Side-chain changes in a minibinder designed against a BLUF domain protein

The target was a BLUF domain-containing protein from Gammaproteobacteria, and the sequence used may represent only one domain of it. BLUF domains are known as flavin-based sensors of blue light.

Target sequence: MPLRAVAYASEATSGLSMDHVDDLARAAARFNFEAGVTGVLLYDGLRFLQYIEGPEDSINVVYSRILSARSHCEVIELGRGRVSGRFFPYWSMRLLWVDDSEIRSVARSNWDGLSRGGALRQLSLVVAPHLG

The site centred on a target strand running from V75 to R80, the preceding loop residues C73 and E74, and a helix presenting E56, N60, Y63, S64, L67 and S68. Target residues R4, E11, R47, A107, R108 and D112 lay around it. All structures and effects were obtained by computation, and none was measured experimentally.

The starting binder, 92 residues long: LSLSDADDLRRVRRSGNYRRLFIPIDGDRRLVIYVAPDGTPLVQLADADDDPDEYDVDGFDLDELRRLFRRNPEYFRRARRFVRRFRREYLQ

Co-folded model of the target and the binder:
């Protein structure tokens, strides 16, 4: 079964509390679990960066919900396409609190082709400390 | 930032060489901006309910987009600023 992935960066709506962001992430994880979508969500207090992967129809539904969410605006699509396997099969949606430099590093990486040697490698380096 | 017809949007989408920027408007619609590394940014108005992989280029209504910007010039200015920021941060 072919897998699809999408990554984006966005500006968080002003006034989001830490508890509100945690609640959004838990709701997304529940929805994504039912849809067979896995991924990671980075947040630095001002910006989101998210990578999601899964079946094509599920990714289309989840991404449409993301684009309509009131928790953020001014969305930049970083990359979109087919992937040969899941890069983050561990979570339906894992929220990670990161520094602004970490989000900028990942966002500015090479997302072309969703290659393992480009932005996904950089994202994995940001995620790795949270695996253990 | 350019108001384009359906032929331009079709060509850019077929090329596969672009990034999309999204700006929500009025809760029901969004601006979709296609930015190619060496091309003029193109804008499409889309319904928020539409599948983002399947926005209908043949149904694109340029006159509706012109009316939107005429009535709401701040959306045009916001889109321009967003494109400039994106180019500065990601395409330099």
């Amino acid at each position: 079964m072919p897998l699809r992935a999408v990554a984006y960066a966005s500006e968080a709506t002003s006034g989001l509390s830490m508890d509100h962001v945690d609640d959004l992430a838990r709701a997304a994880a529940r929805f994504n679990f039912e849809a067979g979508v896995t991924g990671v969500l980075l947040y630095d207090g001002l910006r989101f960066l998210q990578y999601i992967e899964g079946p094509e129809d599920s990714i289309n539904v989840v991404y449409s919900r993301i684009l309509s969410a009131r928790s953020h605006c001014e969305v930049i699509e970083l990359g979109r396409g087919r992937v040969s396997g899941r890069f983050f099969p561990y979570w339906s949606m894992r929220l990670l609190w990161v520094d602004d430099s970490e989000i900028r590093s990942v966002a500015r990486s090479n997302w072309d082709g969703l290659s393992r040697g480009g932005a996904l490698r950089q994202l994995s380096l940001v995620v790795a400390p949270h695996l253990g | 930032l350019s108001l384009s017809d359906a032929d331009d949007l079709r060509r850019v989408r077929r090329s596969g060489n672009y990034r999309r920027l999204f700006i929500p408007i009025d809760g029901d619609r969004r601006l979709v901006i296609y930015v190619a590394p060496d091309g003029t940014p193109l804008v499409q108005l889309a319904d928020a309910d539409d599948d983002p992989d399947e926005y209908d280029v043949d149904g694109f209504d340029l006159d509706e987009l012109r009316r939107l910007f005429r009535r709401n010039p701040e959306y045009f200015r916001r889109a321009r600023r967003f494109v400039r920021r994106f180019r500065r941060e990601y395409l330099q």

The binder's first strand paired with the target strand through backbone hydrogen bonds, from R20 to target E77 and from F22 to target V75. Its third helix laid F82, F86 and Y90 against target I76, while a loop carrying D51, P52 and D53 met the target helix and target R80. Each mutant was compared with the parent, meaning the best design up to that point.

For D51S with Y90F, the predicted binding outlook was positive. Binder loop residue D51 had rested against target N60, which serine only grazed. In the third helix, F90 kept the tyrosine's contacts with target I76 and A107 but exchanged R108 for L78. Removing a hydroxyl may have suited this largely nonpolar patch, although the two changes were not separated. This mutant became the parent.

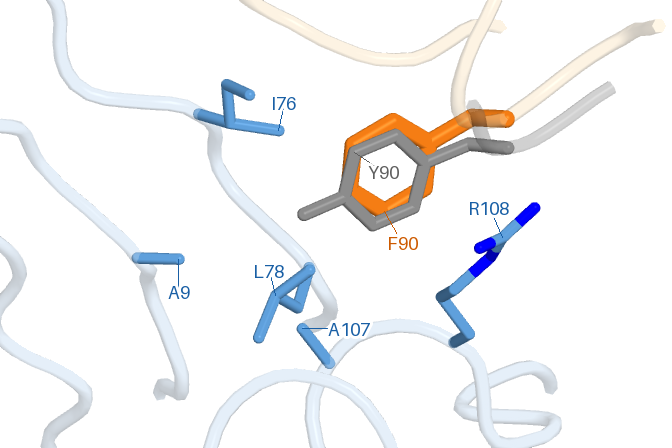
Y90F beside target I76, L78, A107 and R108, with the old side chain gray, the new one orange and target residues blue. In every panel, a dashed line is a polar contact in that particular model; the text goes by what most predictions agree on, which may be fewer bonds.

After R30N and F82Y, the predicted affinity was much lower. From the binder's second strand, R30 had lain against target L67 and hydrogen-bonded to S68, and the shorter asparagine held neither. In the third helix, Y82 formed hydrogen bonds to the backbone of target E74 and V75 but lost the phenylalanine's packing on V75. Either loss could have mattered, and the parent was retained.

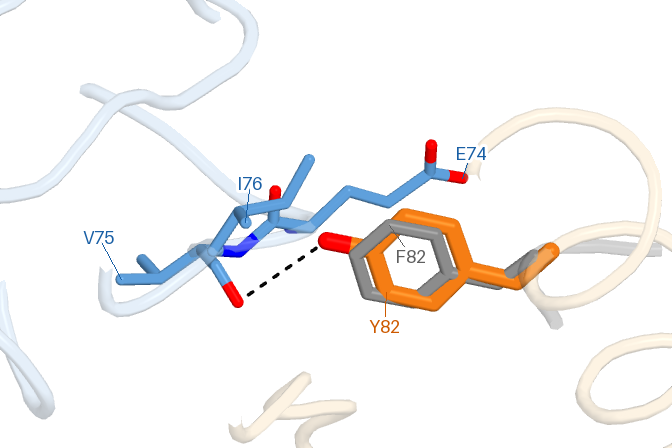
F82Y with target E74, V75 and I76.

Modelled engagement of the target by the R19K, F22M, D53S mutant waned sharply. In the first strand, K19 gained a hydrogen bond to the backbone of target L78, while M22 kept its backbone pairing and its contact with target L67 but no longer packed on V75. The neutral S53 gave up the salt bridge to target R80. The binder also shifted, pulling R30 off target L67 and S68, and F82 off V75. The flexible methionine may have seated the strand less firmly than a ring.

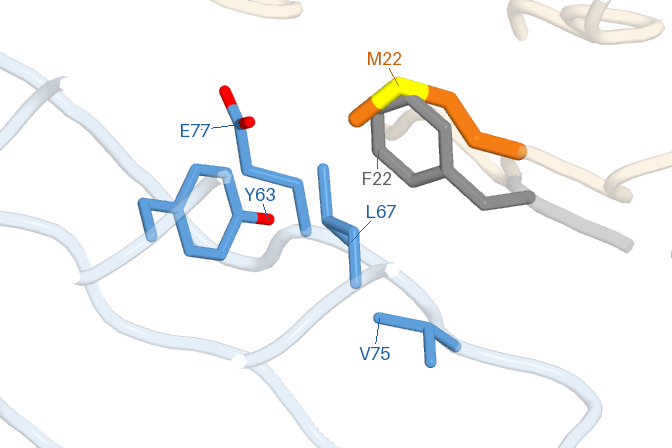
F22M with target Y63, L67, V75 and E77.

The combination of R19Y, A48E and R85V had a strongly negative predicted outlook. No reliable placement was found for the binder, so only the parent's contacts could be read. R19 and A48 had been peripheral, whereas R85, in the third helix, had formed salt bridges with target E11 and E74. Valine cannot pair with these carboxylates, which offered one plausible explanation.

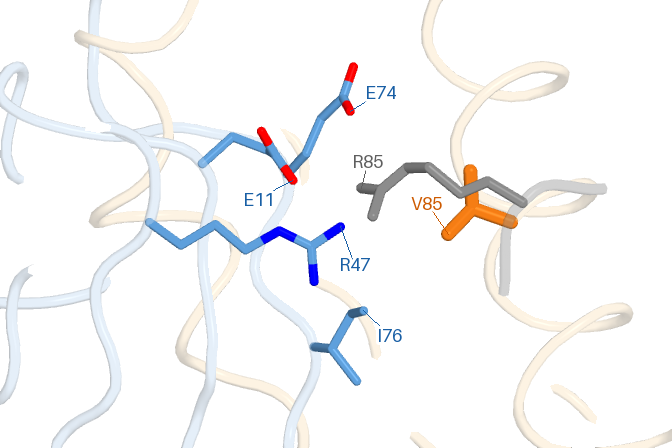
R85V laid onto the parent's pose, with target E11, R47, E74 and I76.

With L21W and D53E, the computed affinity fell far below the parent's. W21, in the first strand, still touched target I76, but binder F82 lost its packing on V75 and I76, perhaps crowded by the large indole. E53 kept its negative charge yet lost the salt bridge to target R80 and lay near the like-charged target E77. Side-chain length, as well as charge, may therefore have mattered in this loop.

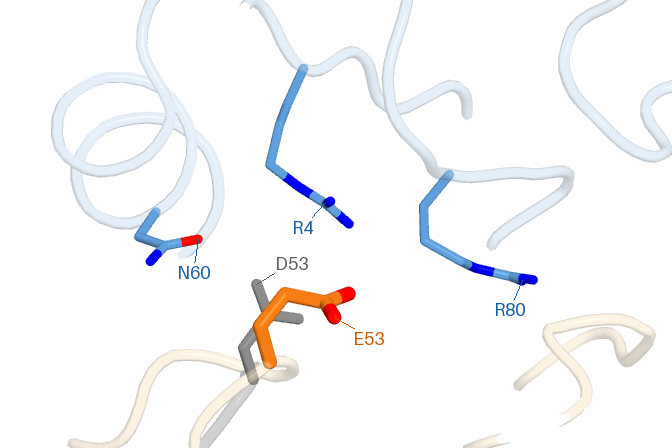
D53E with target R4, N60 and R80.

Engagement by the F82Y, F86Y mutant was predicted to weaken greatly. Y86 stayed on target I76, as phenylalanine had. Y82 hydrogen-bonded to the backbone of target E74 and I76, but of its former packing partners kept only E74. The added hydroxyls apparently did not repay the lost nonpolar contact with target V75 and I76.

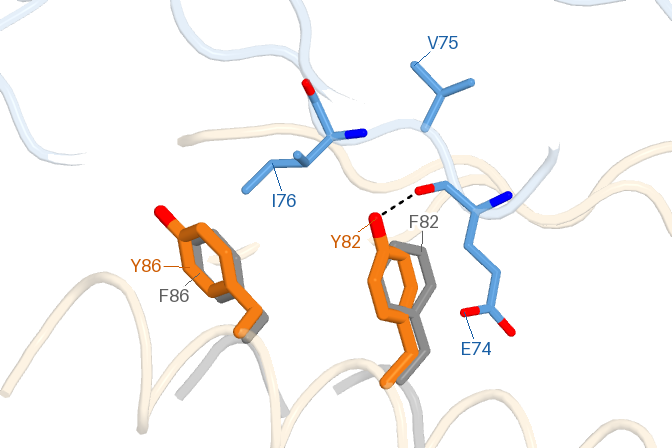
F82Y and F86Y with target E74, V75 and I76.

For Y18E with F82L, the predicted outlook was much poorer, and the model of the complex was too uncertain to interpret. Binder loop residue Y18 had only brushed target R80, whereas F82 had spanned target E74, V75 and I76. Leucine is nonpolar but lacks the broad face of a ring, so shape may have mattered, although the new charge at position 18 could also have contributed.

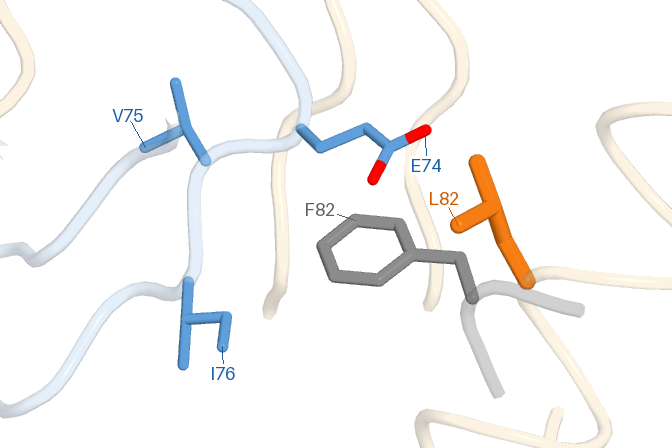
F82L laid onto the parent's pose, with target E74, V75 and I76.

After L42V, D47R and R80E, the predicted affinity was higher. Binder positions 42 and 47 lay in the third strand and position 80 in the third helix, and none made lasting contact with the target before or after. Contacts thus did not explain the gain, which might have come from altered packing or charge distribution within the binder. All three changes were carried into the new parent.

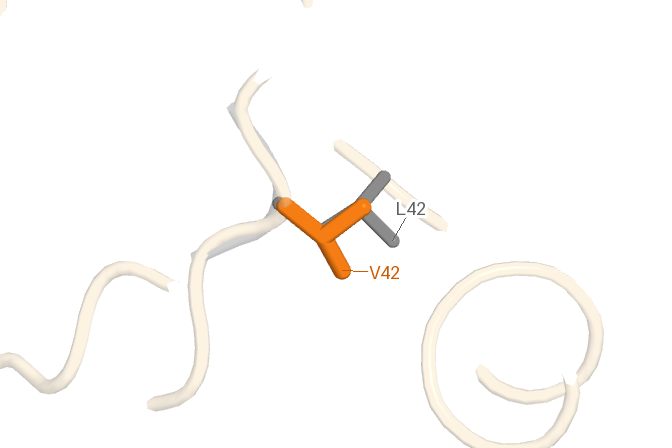
L42V, with no target residue near enough to be drawn.

Computed engagement by the A48Y, P52L, R78Y mutant dropped steeply, leaving no dependable pose. In the parent's loop, the small A48 had sat just off target S64 and S68, and P52 had fitted against Y63, S64 and L67. Bulkier residues may not have been accommodated so near the target helix. R78Y also removed the charge with which the third helix had paired with target E74.

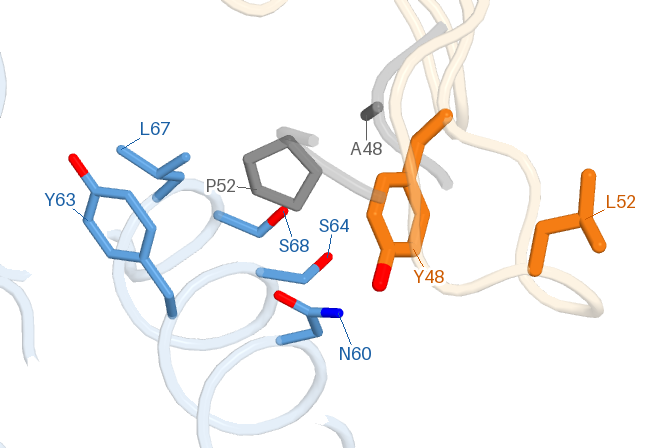
P52L and A48Y laid onto the parent's pose, with target N60, Y63, S64, L67 and S68.

The predicted outlook for F22Y with F82L was strongly unfavorable, and the binder could not be placed with confidence. Both phenylalanines had packed on target V75, one from the first strand and one from the third helix. Making one more polar and the other smaller may have disrupted this shared nonpolar cluster.

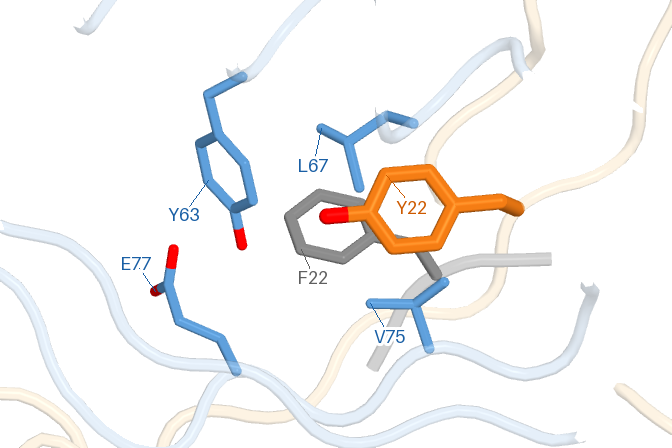
F22Y laid onto the parent's pose, with target Y63, L67, V75 and E77.

Following F22L, S51N and E89K, the modelled affinity was far lower, and the binding position was uncertain. Leucine removed the ring that had covered target L67 and V75, while S51 had been only marginally in contact with target N60. In the third helix, E89 had formed a salt bridge with target R47, which a lysine would be expected to repel.

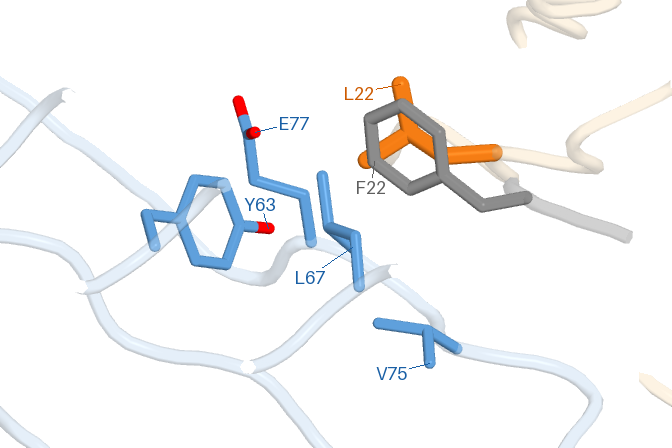
F22L with target Y63, L67, V75 and E77.

Predicted engagement by the P52L, R81H mutant waned. L52 kept target Y63 and picked up N60, but left S64 and L67. Binder A48 gained a backbone hydrogen bond to target S64, and F90 lost target L78. Position 81, in the third helix, had no stable contact in either form. The compact proline probably fitted the helix better, though the milder loss suggested that P52L alone did not explain the result with A48Y and R78Y.

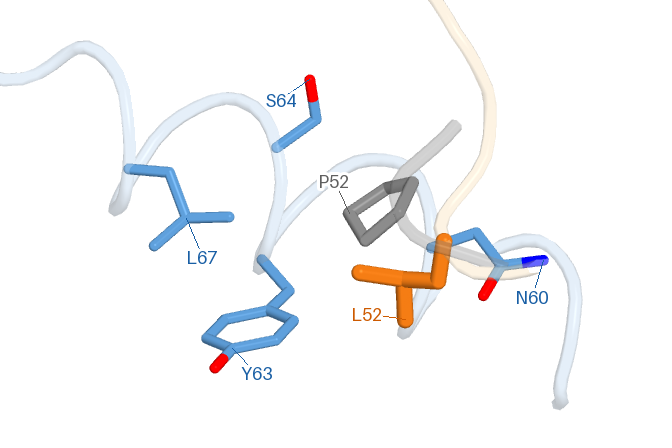
P52L with target N60, Y63, S64 and L67.

For F82Y with E89A, the predicted outlook was strongly negative. Y82 hydrogen-bonded to the backbone of target E74, V75 and I76, yet again lost packing on V75. Alanine removed the salt bridge to target R47, and binder F90 came away from target I76. Every mutant containing Y82 had now traded packing for hydrogen bonds and fared much worse, albeit always alongside another change.

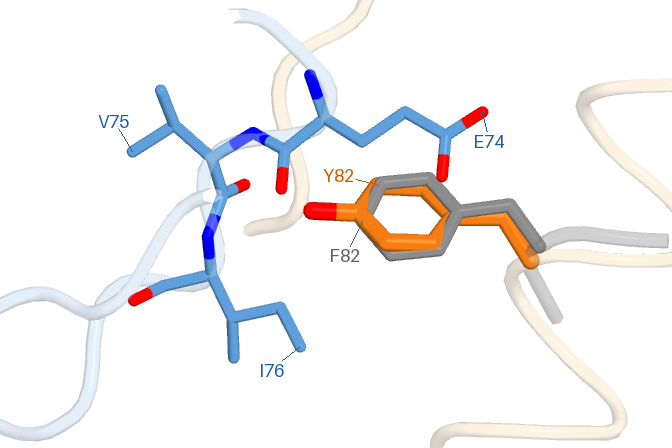
F82Y with target E74, V75 and I76.

After R19F, F22D and D53E, the computed affinity was greatly reduced, and no trustworthy arrangement emerged. In this parent, R19 had formed a salt bridge with target D112, which phenylalanine could not maintain. Aspartate at position 22 would have faced the nonpolar target L67 and V75, where burying a charge is costly. E53 had already failed to keep the link to target R80 in an earlier mutant.

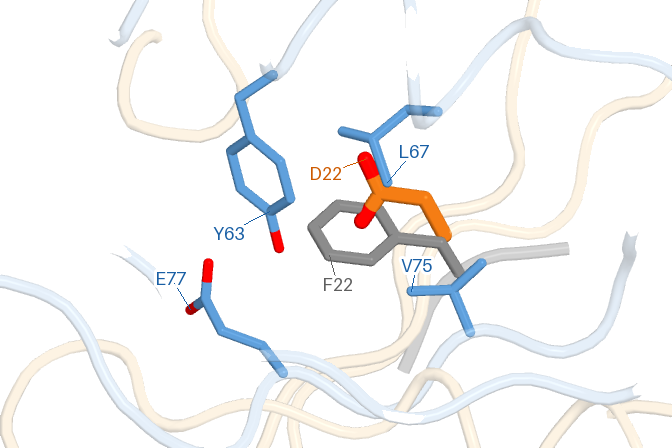
F22D laid onto the parent's pose, with target Y63, L67, V75 and E77.

Engagement by the Y18R, L21N, D53L mutant was predicted to fall markedly, with the complex left poorly defined. Asparagine put a polar amide where L21 had packed on target I76. Leucine removed the charge that had paired D53 with target R80, and R18 introduced a positive charge near that same arginine. Any of these mismatches could have contributed.

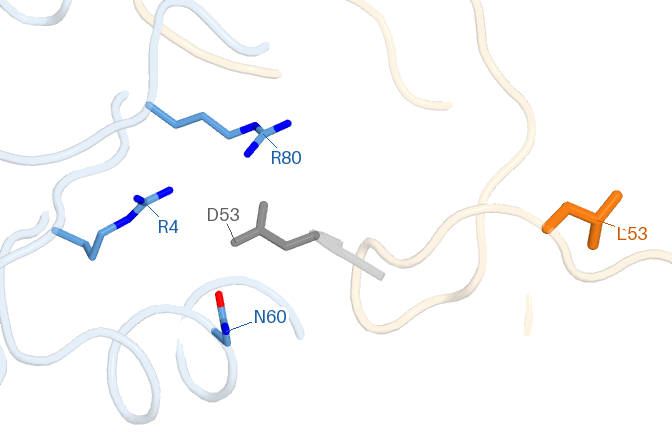
D53L laid onto the parent's pose, with target R4, N60 and R80.

R13L, G59S and F76Y together had a much worse predicted outlook and gave no credible pose. These binder positions, in the first helix, a loop and the third helix respectively, had made no persistent contact with the target. Interface contacts did not account for the result, and a disturbance of the binder's own fold was only a possibility.

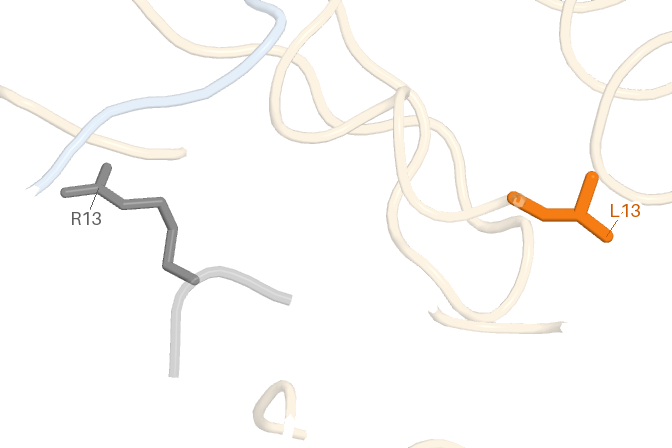
R13L laid onto the parent's pose, with no target residue near enough to be drawn.

With A48T and F82V, the predicted affinity was lower. The backbone of binder T48 hydrogen-bonded to target S64, and that of D53 to target R80. The short V82 still reached target E74 but no longer V75 or I76. The added bonds may have softened the loss of packing, but the mutant did not replace the parent.

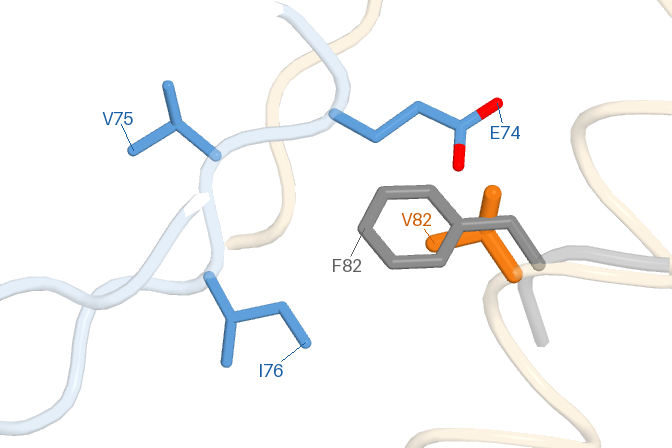
F82V with target E74, V75 and I76.

Modelled engagement by the F22A, R78K mutant declined severely. The binder slid along the target strand, so that the backbone of A22 paired with target E77 instead of V75, and R20 lost its hold on E77. K78 only skimmed target E74, where arginine had made a salt bridge. New salt bridges, from binder R20 to target D112 and from R30 to target E77, did not compensate. The F22 ring may have helped to fix the strand register.

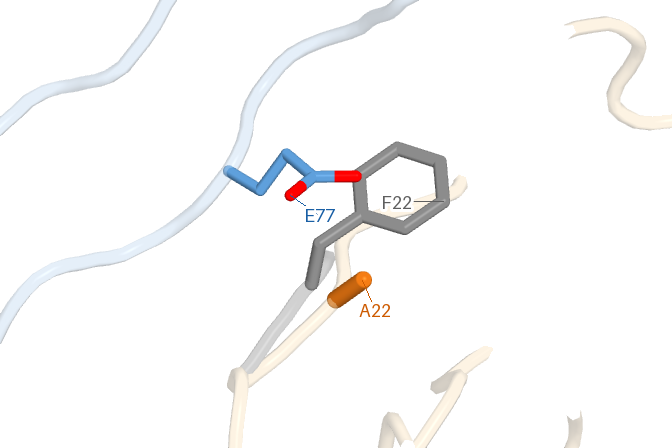
F22A with target E77, the parent binder being laid onto the new pose.

The best design overall carried L42V, D47R, D51S, R80E and Y90F. It was predicted to bind far better than the starting design, and its interface was modelled with confidence.

Final sequence: LSLSDADDLRRVRRSGNYRRLFIPIDGDRRLVIYVAPDGTPVVQLARADDSPDEYDVDGFDLDELRRLFRRNPEYFRRAERFVRRFRREFLQ

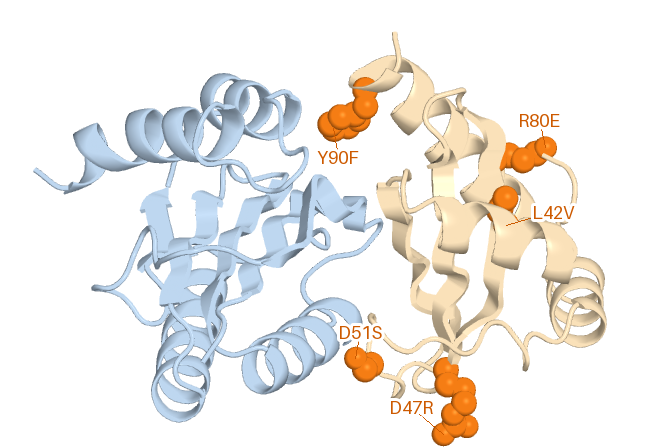
The whole final complex, with the target pale blue, the binder pale orange and the side chains that differ from the start as orange spheres.

Taken together, the predictions favored a binder whose first strand paired with target V75 and E77, with nonpolar side chains covering the adjoining surface. They favored phenylalanine at binder position 22 against target L67 and V75, and at position 82 against target E74, V75 and I76. The best design completed this cover with L21 and F86 on target I76, F90 on I76, L78 and A107, and the compact P52 on the target helix. Around that core it placed complementary charges: R19 to target D112, R20 to E77, R78 to E74, R85 to E11 and E74, D53 to target R80, and E89 to target R47. Binder R30 added a hydrogen bond to target S68.

The predictions disfavored mutants that shrank either central phenylalanine or made it polar, replaced D53, or removed the peripheral salt bridges, and extra hydrogen bonds did not make up for lost packing. Positions away from the target could not be assumed neutral, since changes there moved the prediction in both directions. Because every mutant combined changes, these preferences remained inferences from recurring patterns.